The target is adenosylcobinamide kinase from Alicyclobacillaceae.

Target sequence: MDGSNIILVIGGSRSGKSRFAEEYCQKLQMRTGLPVTYVATCPRFDKEMEARIDAHIKRRPAEWGCIEEPIHVADRIRQLNESAGILLLDCLSLLLNNWLWEAESNGREPLPDLTVEQLTVELMEACLSYPHPVIIVTSEVGAGLVPESKPARLYRDQLGLINQVAARLASAVYAVIAGIPVNLKEIQARL

Starting minibinder sequence: SKLEYLLNEMEDRGFLEYFLKAIAAYMVLNDVDDPSQDDFKKIEEQAVKDYAKDHPEQYEKIKAEYEKLNS

Backbone model:
Amino acid sequence: MDGSNIILVIGGSRSGKSRFAEEYCQKLQMRTGLPVTYVATCPRFDKEMEARIDAHIKRRPAEWGCIEEPIHVADRIRQLNESAGILLLDCLSLLLNNWLWEAESNGREPLPDLTVEQLTVELMEACLSYPHPVIIVTSEVGAGLVPESKPARLYRDQLGLINQVAARLASAVYAVIAGIPVNLKEIQARL
Amino acid sequence: SKLEYLLNEMEDRGFLEYFLKAIAAYMVLNDVDDPSQDDFKKIEEQAVKDYAKDHPEQYEKIKAEYEKLNS
Repeated sequence: MDGSNIILVIGGSRSGKSRFAEEYCQKLQMRTGLPVTYVATCPRFDKEMEARIDAHIKRRPAEWGCIEEPIHVADRIRQLNESAGILLLDCLSLLLNNWLWEAESNGREPLPDLTVEQLTVELMEACLSYPHPVIIVTSEVGAGLVPESKPARLYRDQLGLINQVAARLASAVYAVIAGIPVNLKEIQARL
Repeated sequence: SKLEYLLNEMEDRGFLEYFLKAIAAYMVLNDVDDPSQDDFKKIEEQAVKDYAKDHPEQYEKIKAEYEKLNS
């Protein structure tokens, strides 16, 4: 069996994408006998967030492992042994935000698109080298109104960029709309 | 709008850190992983509030400049 199989799950607000990703992990676990490890990217900025993060982790099936890595996910995945099994990374939108926040808190200029792309490629390469499936959840950049502020527009644009990079390197991409997943790579146009 | 003006003027004055922290907090505290346009408006308002708390003189200067331009 291949050592890595990246499955990207993308959807909008209230699409059901996280539920689908969890169900996908549970079905893979049943079929393979592998454990599932949740990769939590939520940063622990204050006690209110810590309590909510603990609640989020607790809502996952009790038998799932959990690792917390808000920033250096690629490095963390490279350090995992095979006993971690199936990985669920939820979500790329928060991970992007953490990358941007780390750069700002260290006095660096806002990350250019090329650097965000390189970080995303590095993450995807770590996932490709991982010996078991990696399920990655991300938010669809909506077709709605452009945010009023420049920082919000930058965030939205870079989320779109990382989604394109991740989708290009994933073996399957599920778009979840109204709770209905569609495998985009099975129906995509071929140019 | 007043909010857009404030955000743009604060951008080069260390505001982005407050905005990014407010995004993460909003997503975690509200169980939202894809903020809508309305969610971003709330995030932006909270970030401005947090910035003004830490940088009251700068905030008031920017606010006064906006009001002068729109008087």

All structures and effects on binding described here are computed, and none has been checked by experiment.

The first design is N30H/D34R. The binder's N30, at the end of helix 2, only grazes target R52, while D34, in the following loop, rests against target S13 and hydrogen-bonds to its backbone. The prediction classes this mutant as strongly affinity-reducing, so the starting sequence remains the current lead. The binder can no longer be placed reliably on the target. A long, positive arginine may be a poor fit where a short aspartate meets the backbone, but either swap could be responsible.

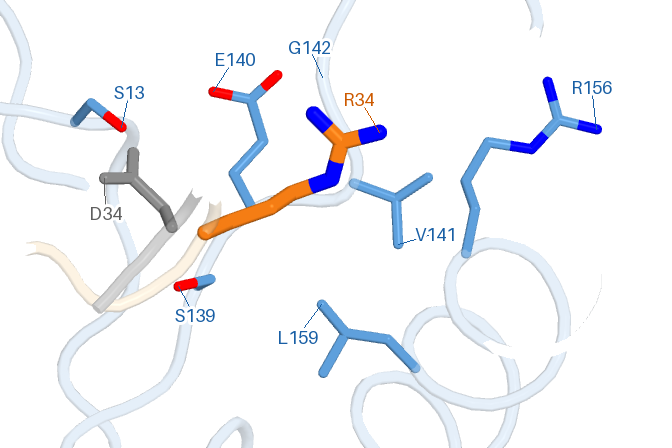
D34R near target S13, S139 and E140, with the old side chain in gray, the new one in orange and target residues in blue. Dashes in these pictures mark polar contacts in a single prediction; only those that persist from model to model count as bonds in the text.

L29A shortens a helix 2 leucine that lies against target E48 and M49 and makes a backbone hydrogen bond to target R52. For this variant, predicted binding deteriorates, and the swap is dropped. Alanine keeps the backbone bond and touches R52 but loses E48 and M49, which suggests that a methyl group covers too little of this surface.

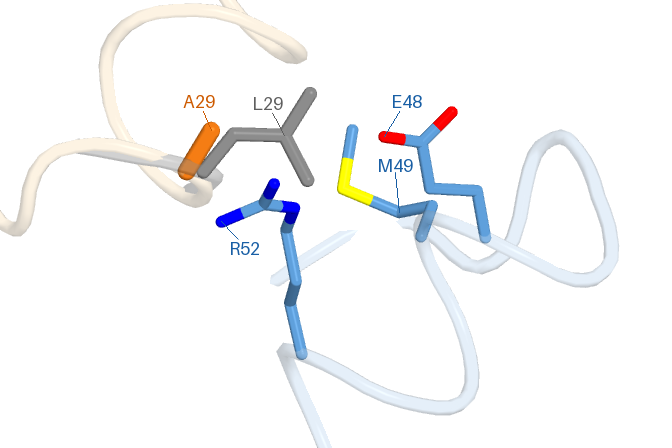
L29A beside target E48, M49 and R52.

E11K/L16F changes two helices. In helix 1, E11 forms a salt bridge with target K150; in helix 2, L16 touches target E104, P110 and P151. Modeled target engagement is comparable to that of the current lead, and neither swap is kept. K11 puts a positive charge beside target K150, while F16 extends its reach to target L154. Better packing may offset the repulsion, or both effects may simply be small.

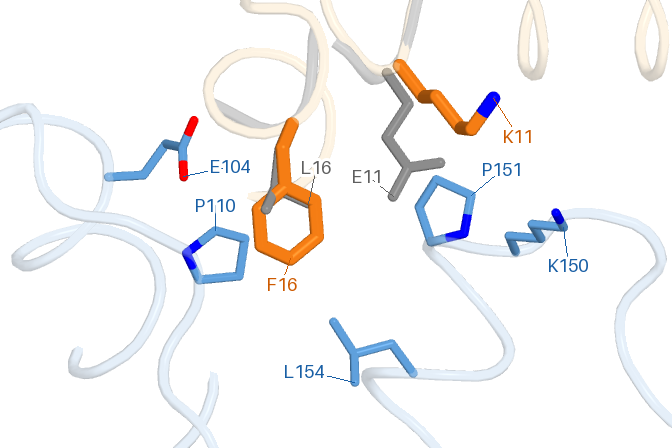
E11K/L16F with target E104, P110, K150, P151 and L154.

E11F replaces the same glutamate, the partner of target K150, with an aromatic ring. This swap is predicted to enhance affinity, and the design becomes the current lead. F11 lies against target K150, P151 and L154, and the binder's N8 gains a hydrogen bond to the K150 backbone, although some contacts farther along the binder are lost. Proline, leucine and the stem of a lysine make a largely nonpolar patch, and covering it is probably worth more than the salt bridge.

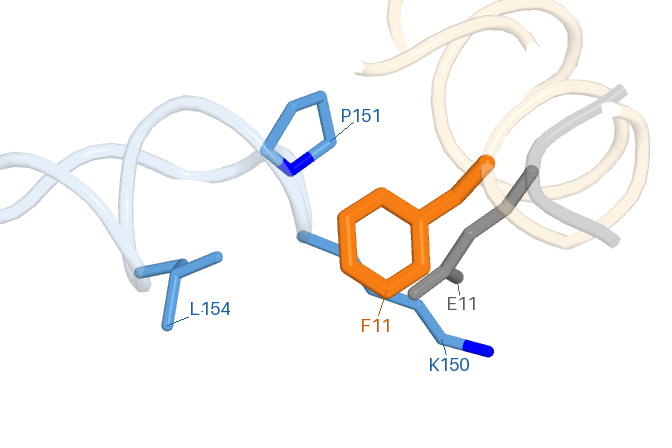
E11F among target K150, P151 and L154.

L16F/I23N alters two helix 2 residues: L16, which now touches target E104, P110 and L154, and I23, which touches target N97 and Y155. With these swaps, the binder is expected to bind better, and both join E11F in the current lead. F16 adds target L100 and P151 to the leucine's contacts, and N23 hydrogen-bonds to target N97. The ring plausibly fills a hydrophobic hollow while one amide pairs with another, though their contributions cannot be separated.

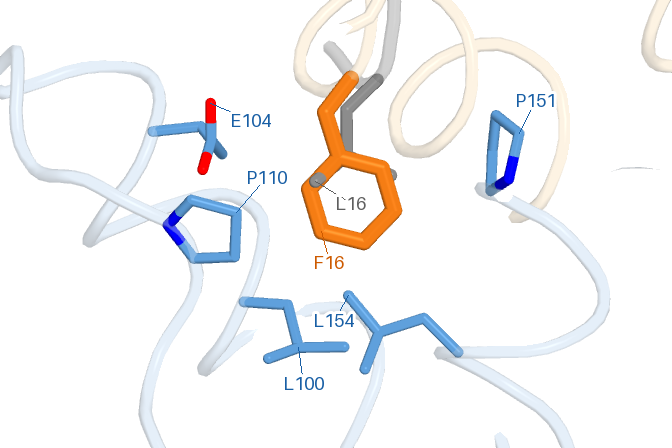
L16F with target L100, E104, P110, P151 and L154.

F15W/V28M enlarges two side chains on helix 2. F15 touches target P151, and V28 sits among target C42, M49, R52, I53 and L94, with a backbone hydrogen bond to target H56. The target is predicted to find this an essentially unchanged partner, so the current lead stands. W15 makes no lasting contact, and M28 keeps the nonpolar neighbors but loses R52 and H56. The extra bulk seems to find nothing useful to cover.

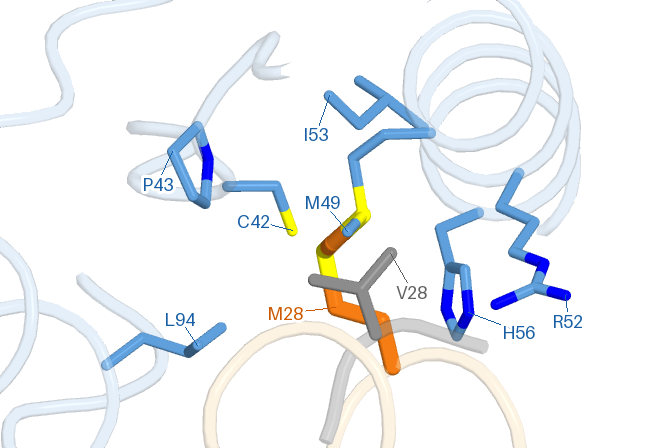
V28M among target C42, M49, R52, I53, H56 and L94.

Next is F16Y/F19I, also on helix 2. F16 is surrounded by target L100, E104, P110, P151 and L154, and F19 covers target P151 and A152. The computed result classes the mutant as strongly affinity-reducing, and it is set aside. Y16 loses L100 and I19 loses A152, while the binder's F15, V28 and F40 also give up contacts. A hydroxyl may be costly to bury at 16, and a branched isoleucine may not replace a flat ring at 19; either or both could explain the drop.

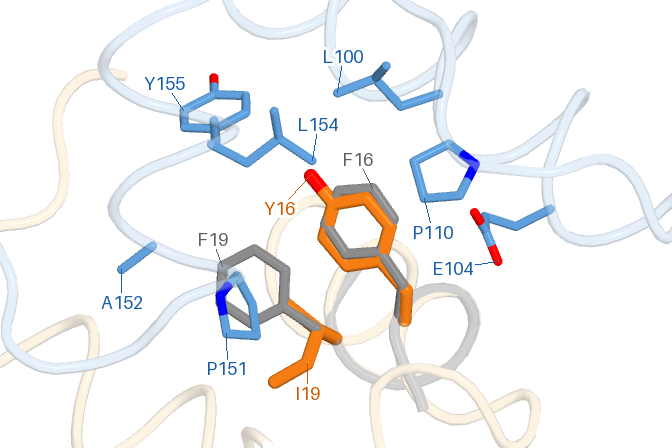
F16Y/F19I with target L100, P110, P151, A152 and L154.

In F11D/E44R, the outgoing F11 lies on target P110, K150 and P151, and E44, in helix 3, hydrogen-bonds to target S149. Binding deteriorates for this variant in the model, and the current lead is retained. Both new residues merely brush the target, and the binder's L20 stops packing against target N97. Losing the ring is a likely cause, given the result for E11F alone, but the missing hydrogen bond may also count.

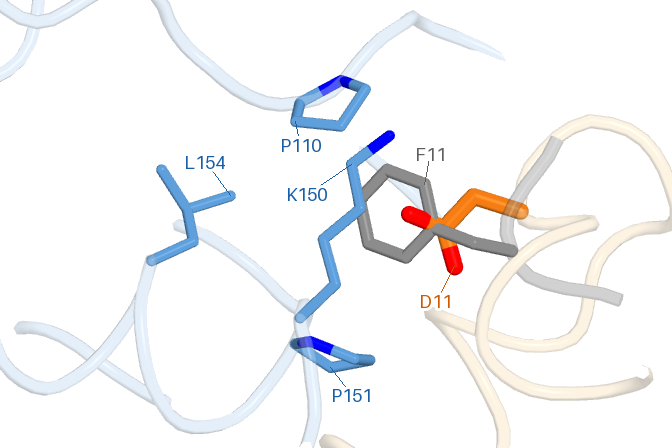
F11D beside target P110, K150, P151 and L154.

L7V/A25K involves L7 in helix 1, which scarcely reaches target S149, and A25 in helix 2, which touches target M49. Predicted engagement improves over the current lead, and both swaps are carried forward. V7 settles against target S149 and P151, while K25 keeps M49 and forms salt bridges with target D46 and E48. A lysine suits that acidic edge, and the smaller valine may let helix 1 sit closer, but neither is tested alone.

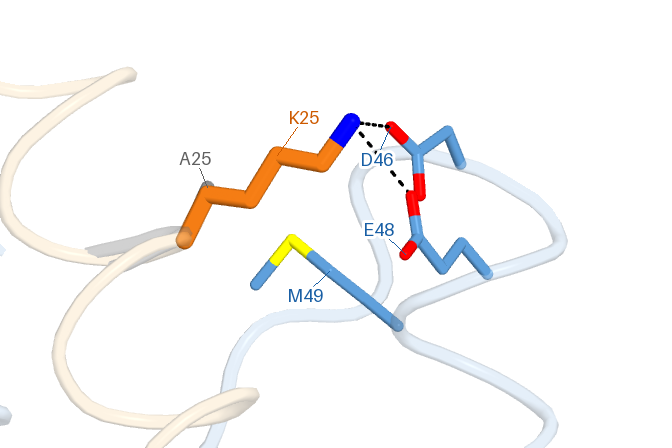
A25K with target D46, E48 and M49.

D33S changes a loop aspartate that forms a salt bridge with target K17, side-chain hydrogen bonds with target S13 and S139, and backbone bonds with those serines and target S93. The swap is predicted to be affinity-neutral and is not adopted. S33 preserves the backbone bonds and hydrogen-bonds to K17 and S139. The backbone and a small polar side chain appear to matter more here than the charge.

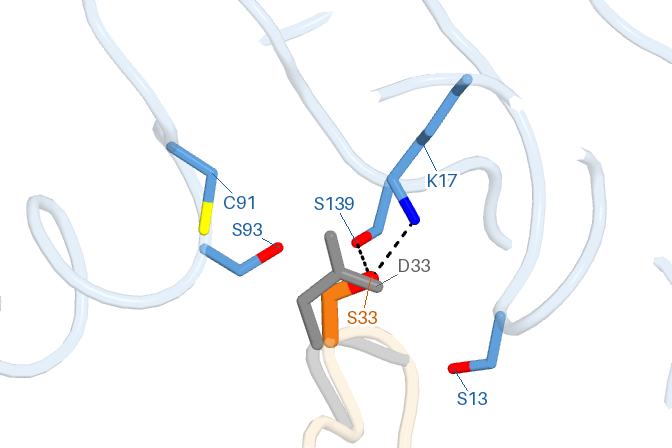
D33S among target S13, K17, S93 and S139.

L29K returns to the leucine lying across target E48, M49 and R52. If this swap is made, the binder is expected to bind about equally well, so leucine stays. K29 touches R52 and bonds to it through the backbone, while the binder's K25 loses its salt bridge to target E48. Alanine showed the same contacts at 29 in an earlier background and fared worse, so contacts alone do not explain the difference; side-chain length may help.

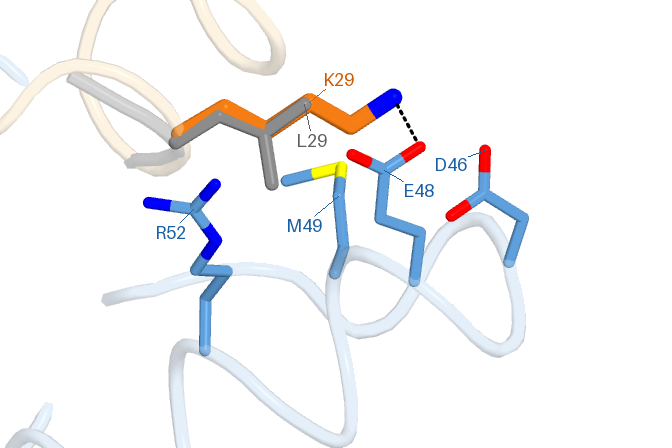
L29K near target D46, E48, M49 and R52.

A24L/K25Q changes neighbors on helix 2. A24 touches target F45, and K25 pairs with target D46 and E48 while resting on target M49. In the model, the target finds this neither a tighter nor a looser partner, and the current lead holds. L24 reaches target P43 and W101 as well as F45, whereas Q25 trades the lysine's contacts for F45. New hydrophobic contact may compensate for the lost salt bridges, unless those were worth little to begin with.

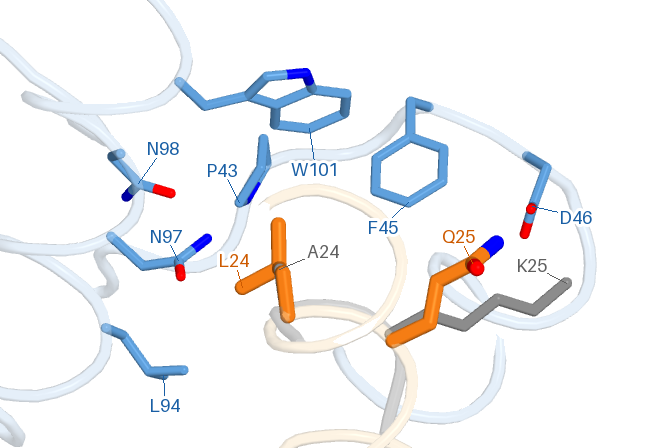
A24L/K25Q with target P43, F45, D46 and W101.

D12P/V28I combines a swap in the loop after helix 1, where D12 skims target K150, with one at V28, which contacts target C42, M49, R52 and L94. The prediction puts this mutant in the affinity-reducing class, and it is not kept. P12 has no stable contact, I28 exchanges M49 for target P43 and I53, and the binder's V7 and A24 lose target S149 and F45, respectively. Proline could strain the turn between the helices, or isoleucine could crowd its pocket.

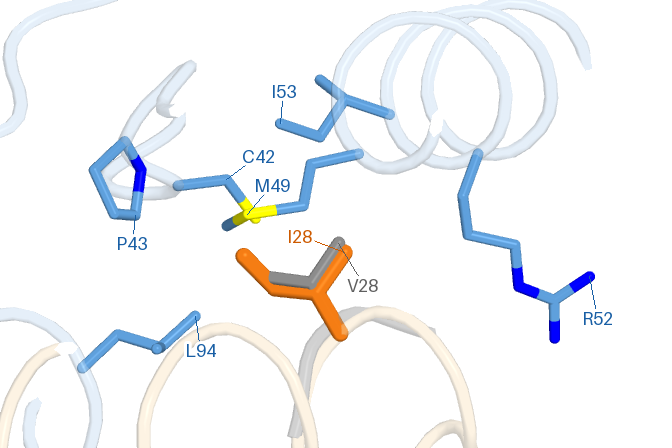
V28I, in the D12P/V28I design, among target C42, P43, M49, R52, I53 and L94.

V28I alone changes that same pocket valine and leaves D12 in place. For this variant, predicted binding persists about unchanged, and the current lead keeps valine. I28 makes the same contacts as in the double swap, so the pocket appears to accept the extra carbon. That points to D12P as the likely liability in the previous design, perhaps through its restricted backbone.

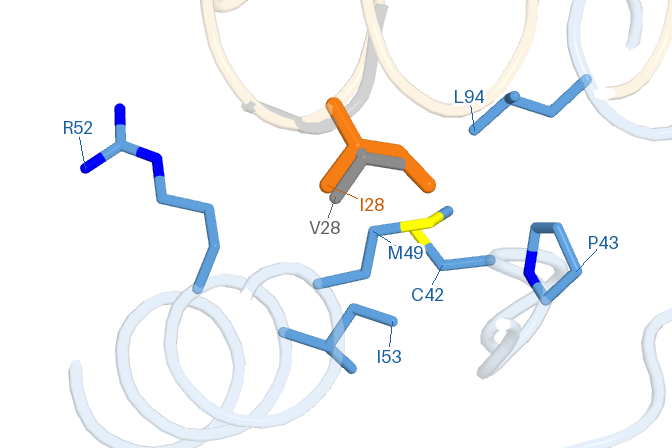
V28I alone among target C42, P43, M49, R52, I53 and L94.

D34S shortens the loop aspartate that lies against target G12 and S13 and hydrogen-bonds to the latter. Computed engagement is comparable to that of the current lead, which stays as it is. S34 bonds through its backbone to S13 and also hydrogen-bonds to the backbone of target E140. As at position 33, a small polar residue seems able to find substitute partners.

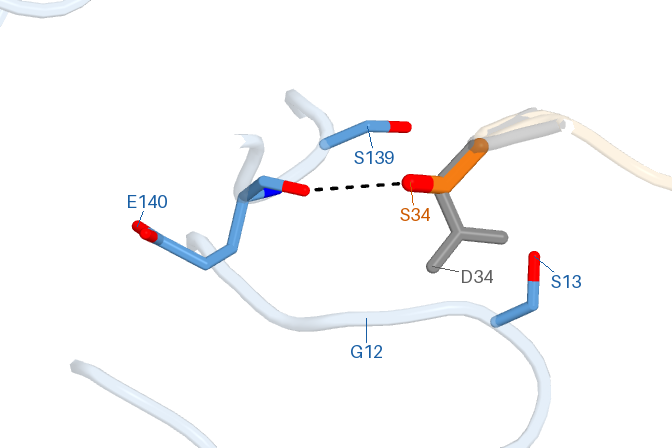
D34S beside target G12, S13, S139 and E140.

K21A trims a helix 2 lysine that leans on target F45. The swap is modeled as affinity-neutral and is left out. A21 makes only glancing contact with target F45 and W101, which suggests that the lysine's packing contributes little.

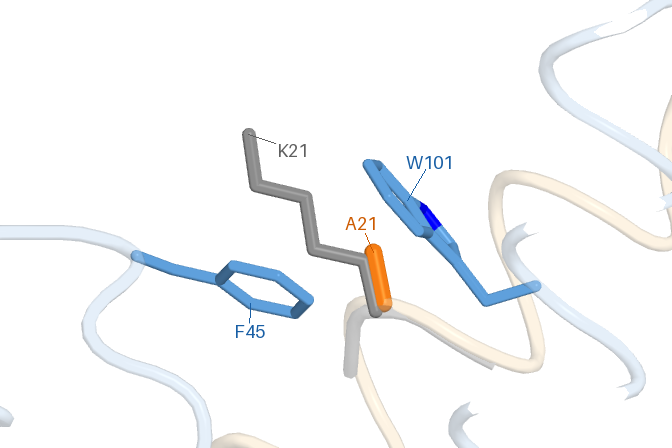
K21A beside target F45 and W101.

The best design overall is L7V/E11F/L16F/I23N/A25K. It has a confidently modeled interface and is predicted to bind far better than the start.

Final sequence: SKLEYLVNEMFDRGFFEYFLKANAKYMVLNDVDDPSQDDFKKIEEQAVKDYAKDHPEQYEKIKAEYEKLNS

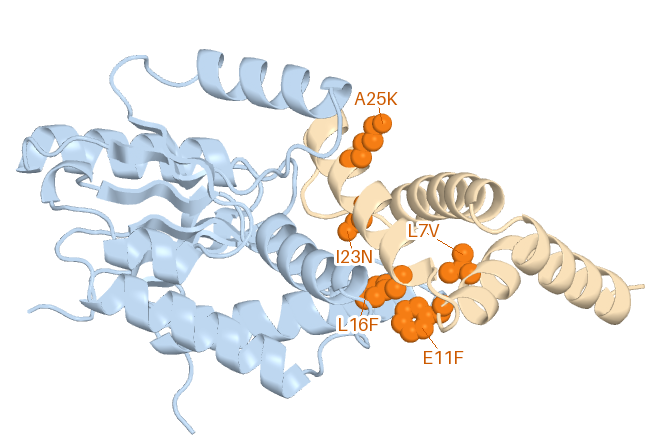
The whole final complex, with the target in pale blue, the binder in pale orange and side chains that differ from the start as orange spheres.

The predictions favor a binder that covers the target's nonpolar surface around P110, P151, A152 and L154 with phenylalanines at 11, 16 and 19. The evidence is cleanest at 11, the only one of these changed alone. Farther along helix 2, the binder's L20 lies on target L100 and W101, a medium-sized hydrophobic residue at 28 fills the pocket by target C42 and L94, and a long side chain at 29 is preferred to alanine. Valine at 7, asparagine at 23 facing target N97, and lysine at 25 facing target D46 and E48 all belong to favored designs, though each arrives with a second swap.

In the binder's loop, small hydrogen-bonding residues at 33 and 34 suit the region around target S13, with serine serving about as well as aspartate at either one, and position 21 on helix 2 can do without its lysine. The predictions argue against alanine at 29, probably against proline at 12, against F11D/E44R, and most strongly against N30H/D34R and F16Y/F19I.